Designing a minibinder for N-alpha-acetyltransferase 40

The surface this binder covers on N-alpha-acetyltransferase 40 from Strongyloidea comprises an exposed strand, a largely hydrophobic helix face and the nearby N-terminal segment. The 70-residue minibinder pairs its own strand with the target's and lays helices alongside. All structures and outcomes here are computed predictions, untested by experiment.

Target sequence: MHWATHLSDQQAAWVFDLFKRNMYHLYSISQWGWDQESKKQELSATTARYIRFIIVKNQCGEHIGYSHYRFDMDHNSSVLYCYEIQVEERYQKKGVGTLLMQILETLAEKTGMEKVMATVFAFNEKSLGFFHKLGYGTDISCPDENQERDYLILSKKVC

Starting binder: MSEKELAKKELEVFKEMIPDIAEYLVENLGMSKESAKKMIKSFEKNLDEFLKELEDEDFKDLTFEIIIEN

Co-folded model of the target and the binder:
Amino acid sequence: MHWATHLSDQQAAWVFDLFKRNMYHLYSISQWGWDQESKKQELSATTARYIRFIIVKNQCGEHIGYSHYRFDMDHNSSVLYCYEIQVEERYQKKGVGTLLMQILETLAEKTGMEKVMATVFAFNEKSLGFFHKLGYGTDISCPDENQERDYLILSKKVC
Amino acid sequence: MSEKELAKKELEVFKEMIPDIAEYLVENLGMSKESAKKMIKSFEKNLDEFLKELEDEDFKDLTFEIIIEN
């Protein structure tokens, strides 16, 4: 295990490439659409405070998965927001995603956050099933069905 | 809590989690128990060195790397 202050250029490229490989199709059929420059800016360390990454690698230096999270304020609640959780296909369903979310939940609890939050496409059944199994439900801030949004805002209280 | 205080608390929480993370890696992701013991010791040393070298501007962006044995 190792701490660093930044993603390397290689890690930043891999983070974006994995995100694109896993999510491009979902974004392209969503109301949001695919915007490569917007996502690259979101992953950039230069424009935001409290940008955090957890990187999972093997002993050969091969990248396996990541989480991008931030500490934030949401509707007067202090929260840990999980922006991304992405795992290489060959490592999926082996508990890497569960480990990453357990780390985020412990961080949120012990740093005094009220909940962990994530936004998930409503048609992304795999991701919804994953979060539901981990005890996530619809956050009070989630758009209701009358707003016809194709995403859900999920949360889990940690206090 | 200031940004620096929050980041230091975050790092302390990671230190507290390391035994649990190591156990998870052994149980689910193929890490040997000997590698887990080395990982715990290595992390404690790395964290102490990392905290010594941090400046206020360095708390903007933090990355934590986990190495599995597969």

Each variant makes replacements in the binder and is compared with the running best, initially the starting design.

After changing phenylalanine 50 to valine and isoleucine 66 to tyrosine, how well does this binder bind? Phe50, in its second helix, touches target Trp3 and Thr5; Ile66, in its strand, touches target Ile54 and pairs with Ile55 and Lys57. Less well, the prediction says. Val50 loses contact, and Tyr66 trades strand pairing for target Met1. Either loss could be responsible.

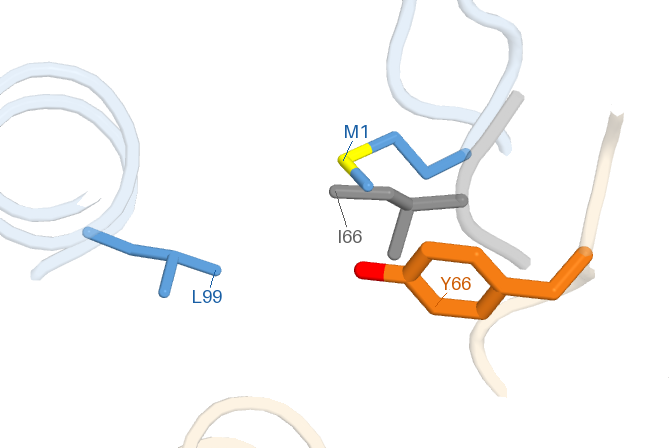
Isoleucine 66 to tyrosine near target Met1 and Leu99, with the old binder overlaid on the new pose, the old side chain gray, the new orange and target residues blue. Throughout, dashed lines are the polar contacts of just the one model drawn; the text follows the consensus of the predictions, so the two can differ.

Is binding diminished by leucine 6 to tyrosine with isoleucine 21 to tryptophan? In the first helix, Leu6 rests on target Tyr50, Phe71 and Thr111, and Ile21 on Leu99 and Ile103. Yes, predicted binding falls sharply. Tyr6 keeps target Phe71 and reaches Met113, while Trp21 adds Thr106. One or both rings may be too bulky for the helix to sit well.

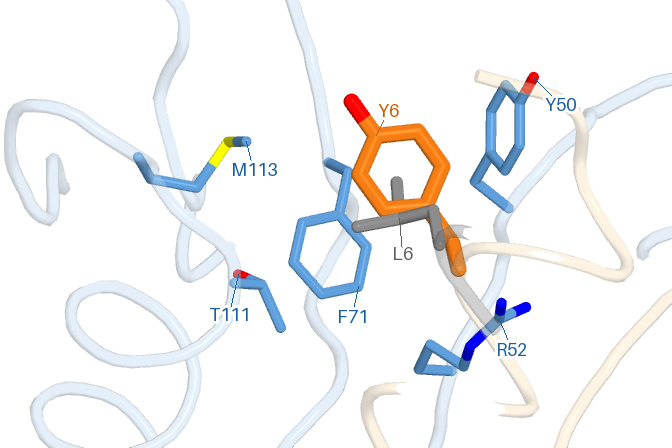
Leucine 6 to tyrosine, with target Tyr50, Phe71, Thr111 and Met113.

Is a variant with aspartate 61 to asparagine and glutamate 69 to methionine going to bind worse? These loop residues flank the binder's strand, Asp61 grazing target residues including Ile51, and Glu69 grazing Gln59. No, it is predicted to bind better and becomes the running best. Both new residues still touch lightly, while the backbone of binder Asn70 gains a hydrogen bond to target Gln59. Shedding negative charge may help, but neither replacement is isolated.

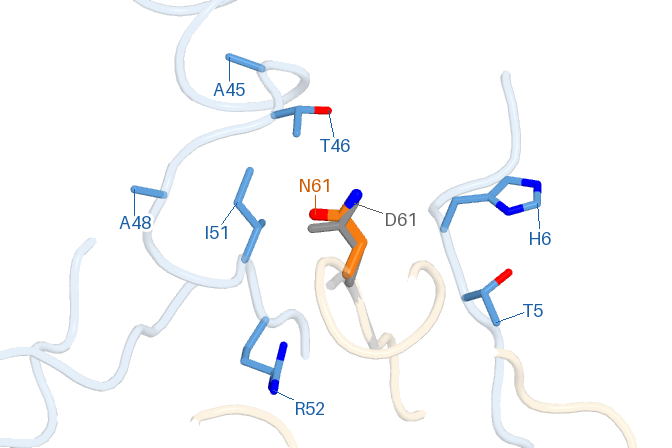
Aspartate 61 to asparagine, with target Thr5, His6, Ile51 and Arg52.

How well does the binder bind after lysine 60 to glutamate? Lys60, in the third helix, touches target Tyr50 and bonds through its backbone to Ile51 and Arg52. Predicted binding is about the same, so lysine stays. Glu60 forms a salt bridge with target Arg49, perhaps too exposed to water to add much.

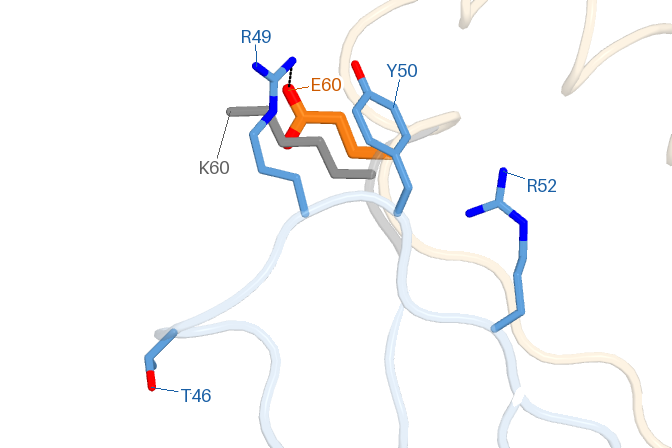
Lysine 60 to glutamate, with target Arg49, Tyr50 and Arg52.

Does threonine 63 to histidine diminish binding? This strand residue pairs with target Ala4 and touches Leu7 and Phe53. Yes, modelled binding weakens. His63 adds contacts with target His6, but binder Leu62 loses a backbone bond to target Ile51, suggesting that the ring disturbs strand pairing.

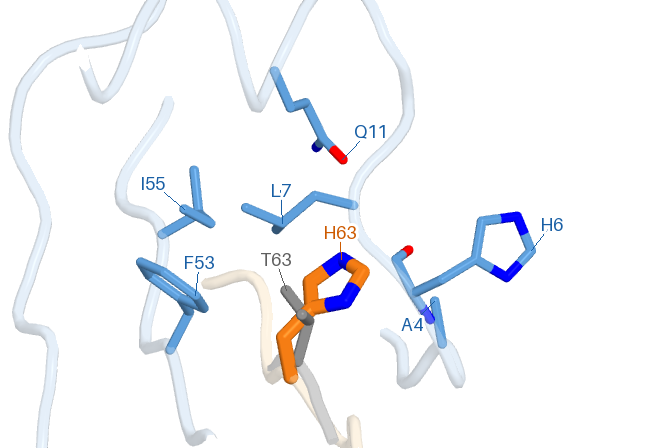
Threonine 63 to histidine, with target Ala4, His6, Leu7 and Phe53.

Will lysine 9 to aspartate with leucine 25 to methionine make binding worse? In the first helix, Lys9 lies against target Thr111, while Leu25 only brushes Leu99. Yes, far worse in the prediction. Asp9 scarcely reaches Thr111, Met25 remains peripheral, and binder Leu29 leaves target Lys94 and Val96. Aspartate may be too short, though either replacement could be at fault.

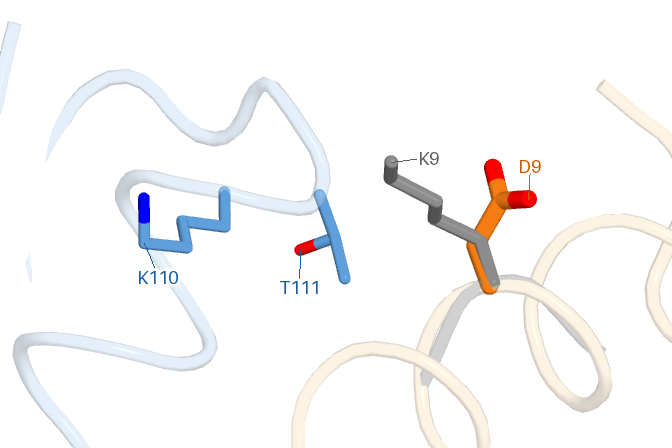
Lysine 9 to aspartate, with target Lys110 and Thr111.

After leucine 6 to glutamate, how well does the binder bind? In the running best, Leu6 sits against target Phe71 and Thr111. It is expected to bind far less well. Glu6 makes no lasting contact, probably because a carboxylate is costly to bury against an aromatic patch.

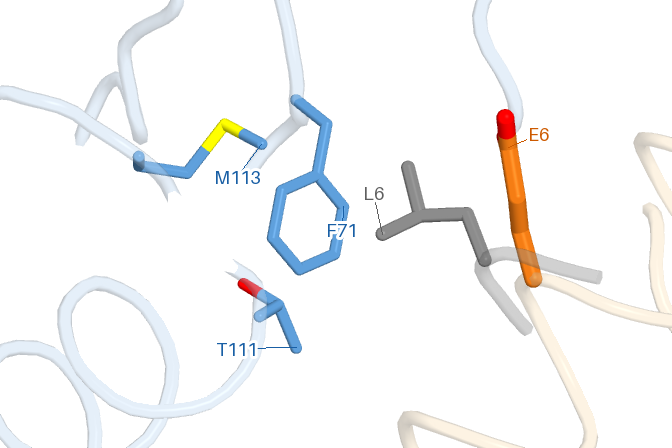
Leucine 6 to glutamate, with target Phe71, Thr111 and Met113.

Is binding diminished by phenylalanine 14 to leucine with isoleucine 67 to leucine? Phe14, in the first helix, touches target Trp3, Ile54, Ile103 and Leu107; Ile67, in the strand, skims His2 and Lys57 through Gln59. No, predicted binding is about equal, and the running best stands. Leu14 keeps only target Leu107, while Leu67 settles against Lys57 through Gln59, possibly offsetting the loss.

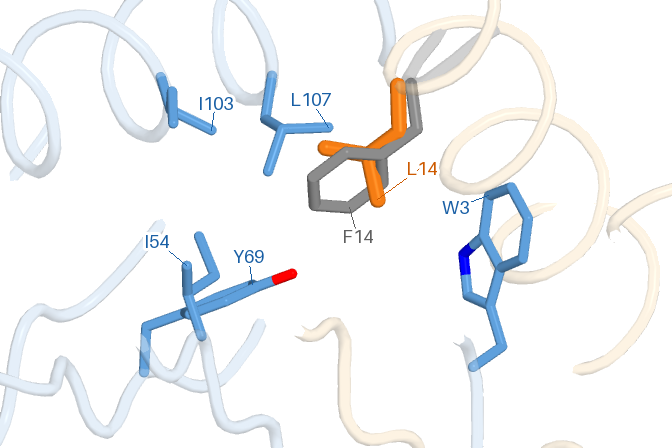
Phenylalanine 14 to leucine, with target Trp3, Ile54, Ile103 and Leu107.

Is a variant combining phenylalanine 14 to leucine with phenylalanine 64 to tyrosine going to bind worse? Both old rings touch target Trp3 and Ile54, and Phe64 pairs with Phe53 and Ile55. Yes, it is computed to bind worse. Tyr64 preserves those contacts, while Leu14 loses target Ile54 and Ile103. Burying a hydroxyl may be unfavorable, or the smaller Leu14 may now go uncompensated.

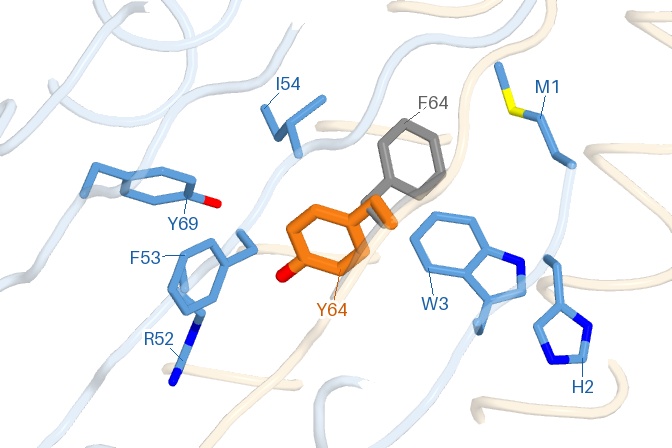
Phenylalanine 64 to tyrosine, with target Trp3, Phe53 and Ile54.

How does binding fare after phenylalanine 50 to lysine? The ring currently covers target Trp3, Ala4 and Thr5. The prediction is about the same as before, so phenylalanine stays. Lys50 still touches Trp3, so its long carbon chain may stand in for the ring where valine lost contact.

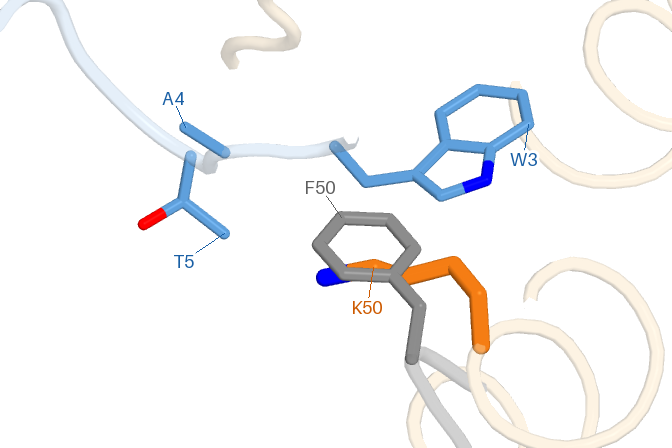
Phenylalanine 50 to lysine, with target Trp3, Ala4 and Thr5.

Is binding diminished in the methionine 17 to lysine variant? Met17, in the first helix, nestles among target Ile103, Thr106 and Leu107. Yes, it is predicted to be diminished. Lys17 hydrogen-bonds to Thr106 but loses both hydrophobic partners, apparently a poor exchange.

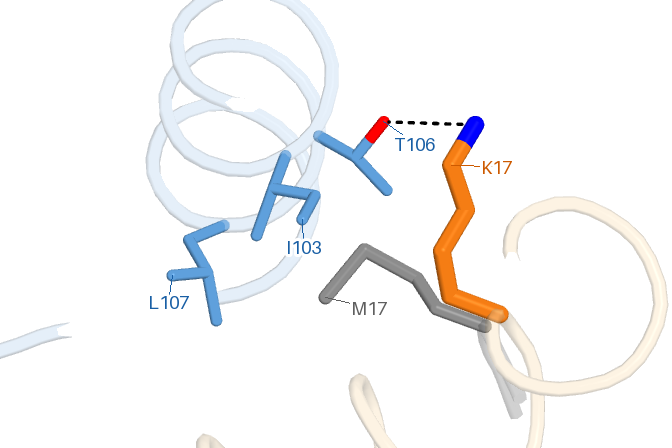
Methionine 17 to lysine, with target Ile103, Thr106 and Leu107.

Will the glutamate 3 to arginine variant bind worse? Early in the first helix, Glu3 touches and hydrogen-bonds to target Tyr50. No, modelled binding improves, and Arg3 joins the running best. It stays against Tyr50 and hydrogen-bonds to the backbone of target Phe71. Arginine's reach and hydrogen-bond donors probably help anchor this end of the helix.

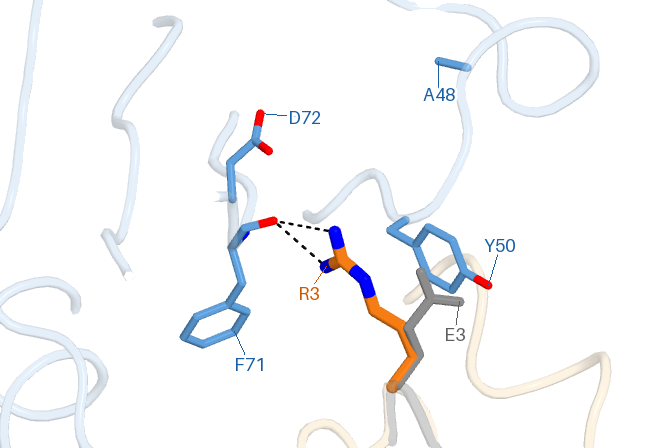
Glutamate 3 to arginine, with target Tyr50, Phe71 and Asp72.

After arginine 3 to tyrosine and alanine 7 to glutamate, how well does this binder bind? Arg3 links target Tyr50 and Phe71, while Ala7, a turn along, hardly reaches Arg52. Less well, by prediction. Glu7 gains a salt bridge to target Arg52, but Tyr3 lacks the Phe71 bond and binder Phe59 loses its backbone bond to Arg52. These losses may outweigh the new bridge.

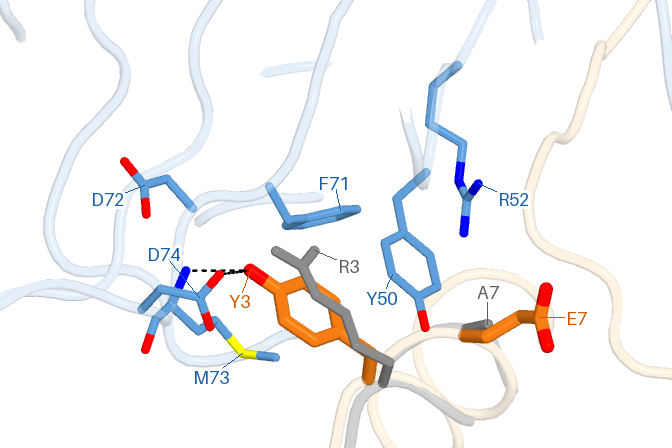
Arginine 3 to tyrosine and alanine 7 to glutamate, with target Tyr50, Arg52 and Phe71.

Does isoleucine 67 to proline diminish binding? Ile67 makes only glancing contact with target His2 and Lys57 through Gln59. Yes, computed binding drops. Pro67 meets target Met1, and binder Glu65 loses contact with target His2. Proline's constrained backbone probably suits this strand poorly.

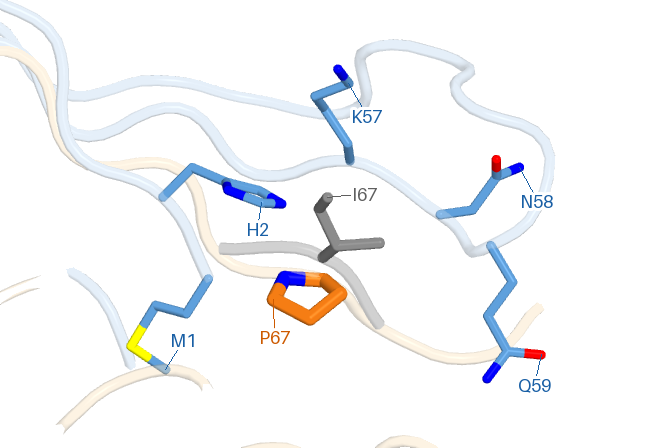
Isoleucine 67 to proline, with target Met1, His2 and Lys57.

Is a variant with asparagine 46 to glutamine and glutamate 49 to phenylalanine going to bind worse? In the second helix, Asn46 now just brushes target Met1, and Glu49 has no stable partner. No, better binding is predicted, and both replacements enter the running best. Both new residues lie against target Trp3, and Phe49 also covers Met1, while the first helix gives up contacts with that pair. Better coverage of these nonpolar residues may explain the joint gain.

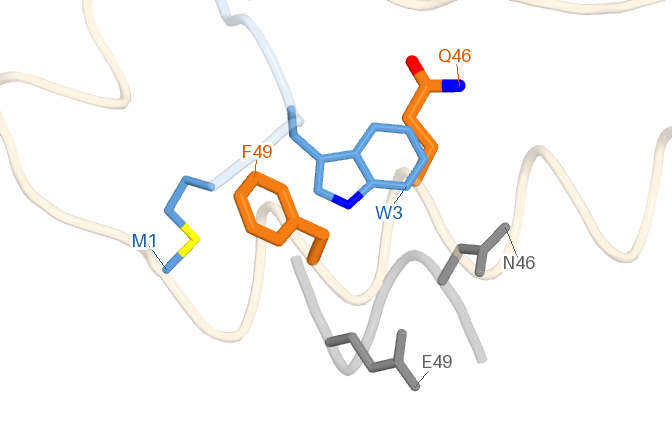
Asparagine 46 to glutamine and glutamate 49 to phenylalanine, with target Met1 and Trp3.

How well does the binder bind after lysine 60 to glutamate plus phenylalanine 64 to tyrosine? Lys60's backbone bonds to target Arg52, and Phe64 touches Ile54 while pairing with the target strand. It is expected to bind less well. Glu60 bridges to target Arg49 and Tyr64 adds Trp3, but binder Phe49 leaves target Met1. Since Glu60 alone was neutral earlier, suspicion falls on the tyrosine.

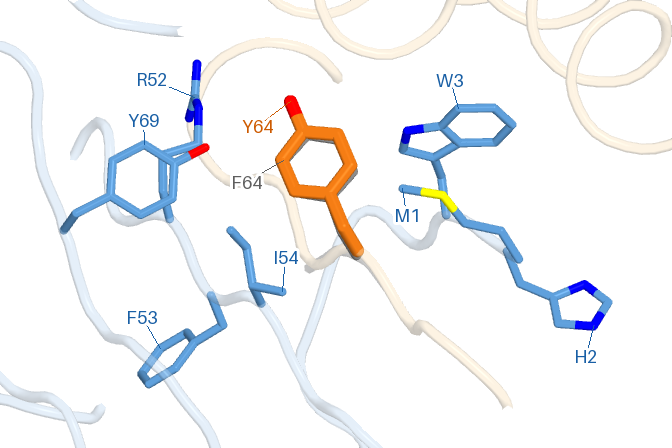
Phenylalanine 64 to tyrosine, with target Met1, Trp3 and Ile54.

Is binding diminished by lysine 60 to glutamate with isoleucine 67 to proline? Lys60 has its backbone bond to target Arg52, and Ile67 now rests on Asn58 and Gln59. Yes, predicted binding declines. The bridge to target Arg49 forms again, but Pro67 loses both of isoleucine's contacts. Proline, unfavorable alone earlier, is the likelier cause.

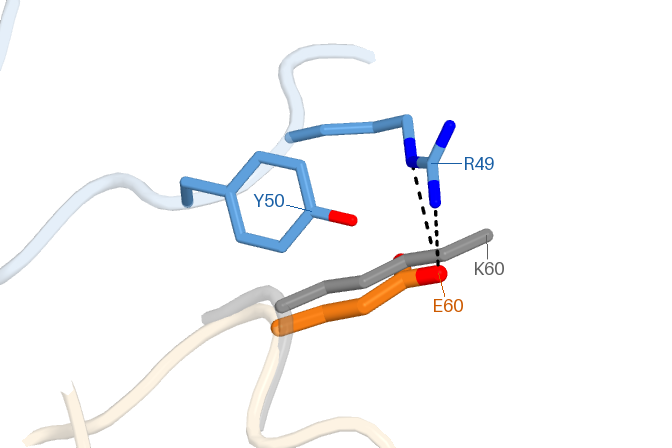
Lysine 60 to glutamate, with target Arg49 and Tyr50.

The overall best design carries Arg3, Gln46, Phe49, Asn61 and Met69. It is predicted to bind far better than the start, with a confidently modelled interface.

Final binder: MSRKELAKKELEVFKEMIPDIAEYLVENLGMSKESAKKMIKSFEKQLDFFLKELEDEDFKNLTFEIIIMN

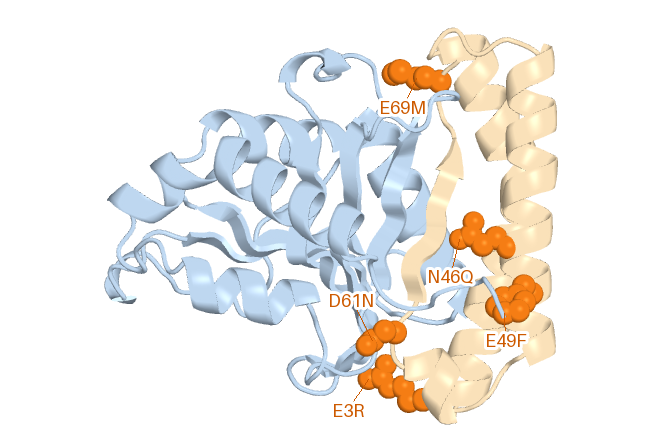
The final complex, with the target pale blue, the binder pale orange and side chains that differ from the start as orange spheres.

What does this target want from a binder? The predictions favor a binder strand from Leu62 to Ile68 whose backbone pairs with target Ile51 through Lys57, with threonine at 63 and nonpolar Phe64 and Ile66 over target Ile54. In the first helix, they favor Leu6 against target Phe71, and hydrophobic side chains at 14, 17 and 21 over the patch around target Ile103 and Leu107. Binder Lys9 stays against target Thr111, and binder Glu10 keeps its salt bridge to target Arg52.

Around this core, the predictions favor arginine at binder position 3, glutamine 46 together with phenylalanine 49 over target Trp3, and the uncharged pair at 61 and 69. They disfavor glutamate at 6, lysine at 17, histidine at 63 and proline at 67. Larger aromatics at 6, 21 and 66, tyrosine at 64 and aspartate at 9 are also suspect, though tried only in combinations. Variants adding a salt bridge to target Arg49 or Arg52 show no predicted gain.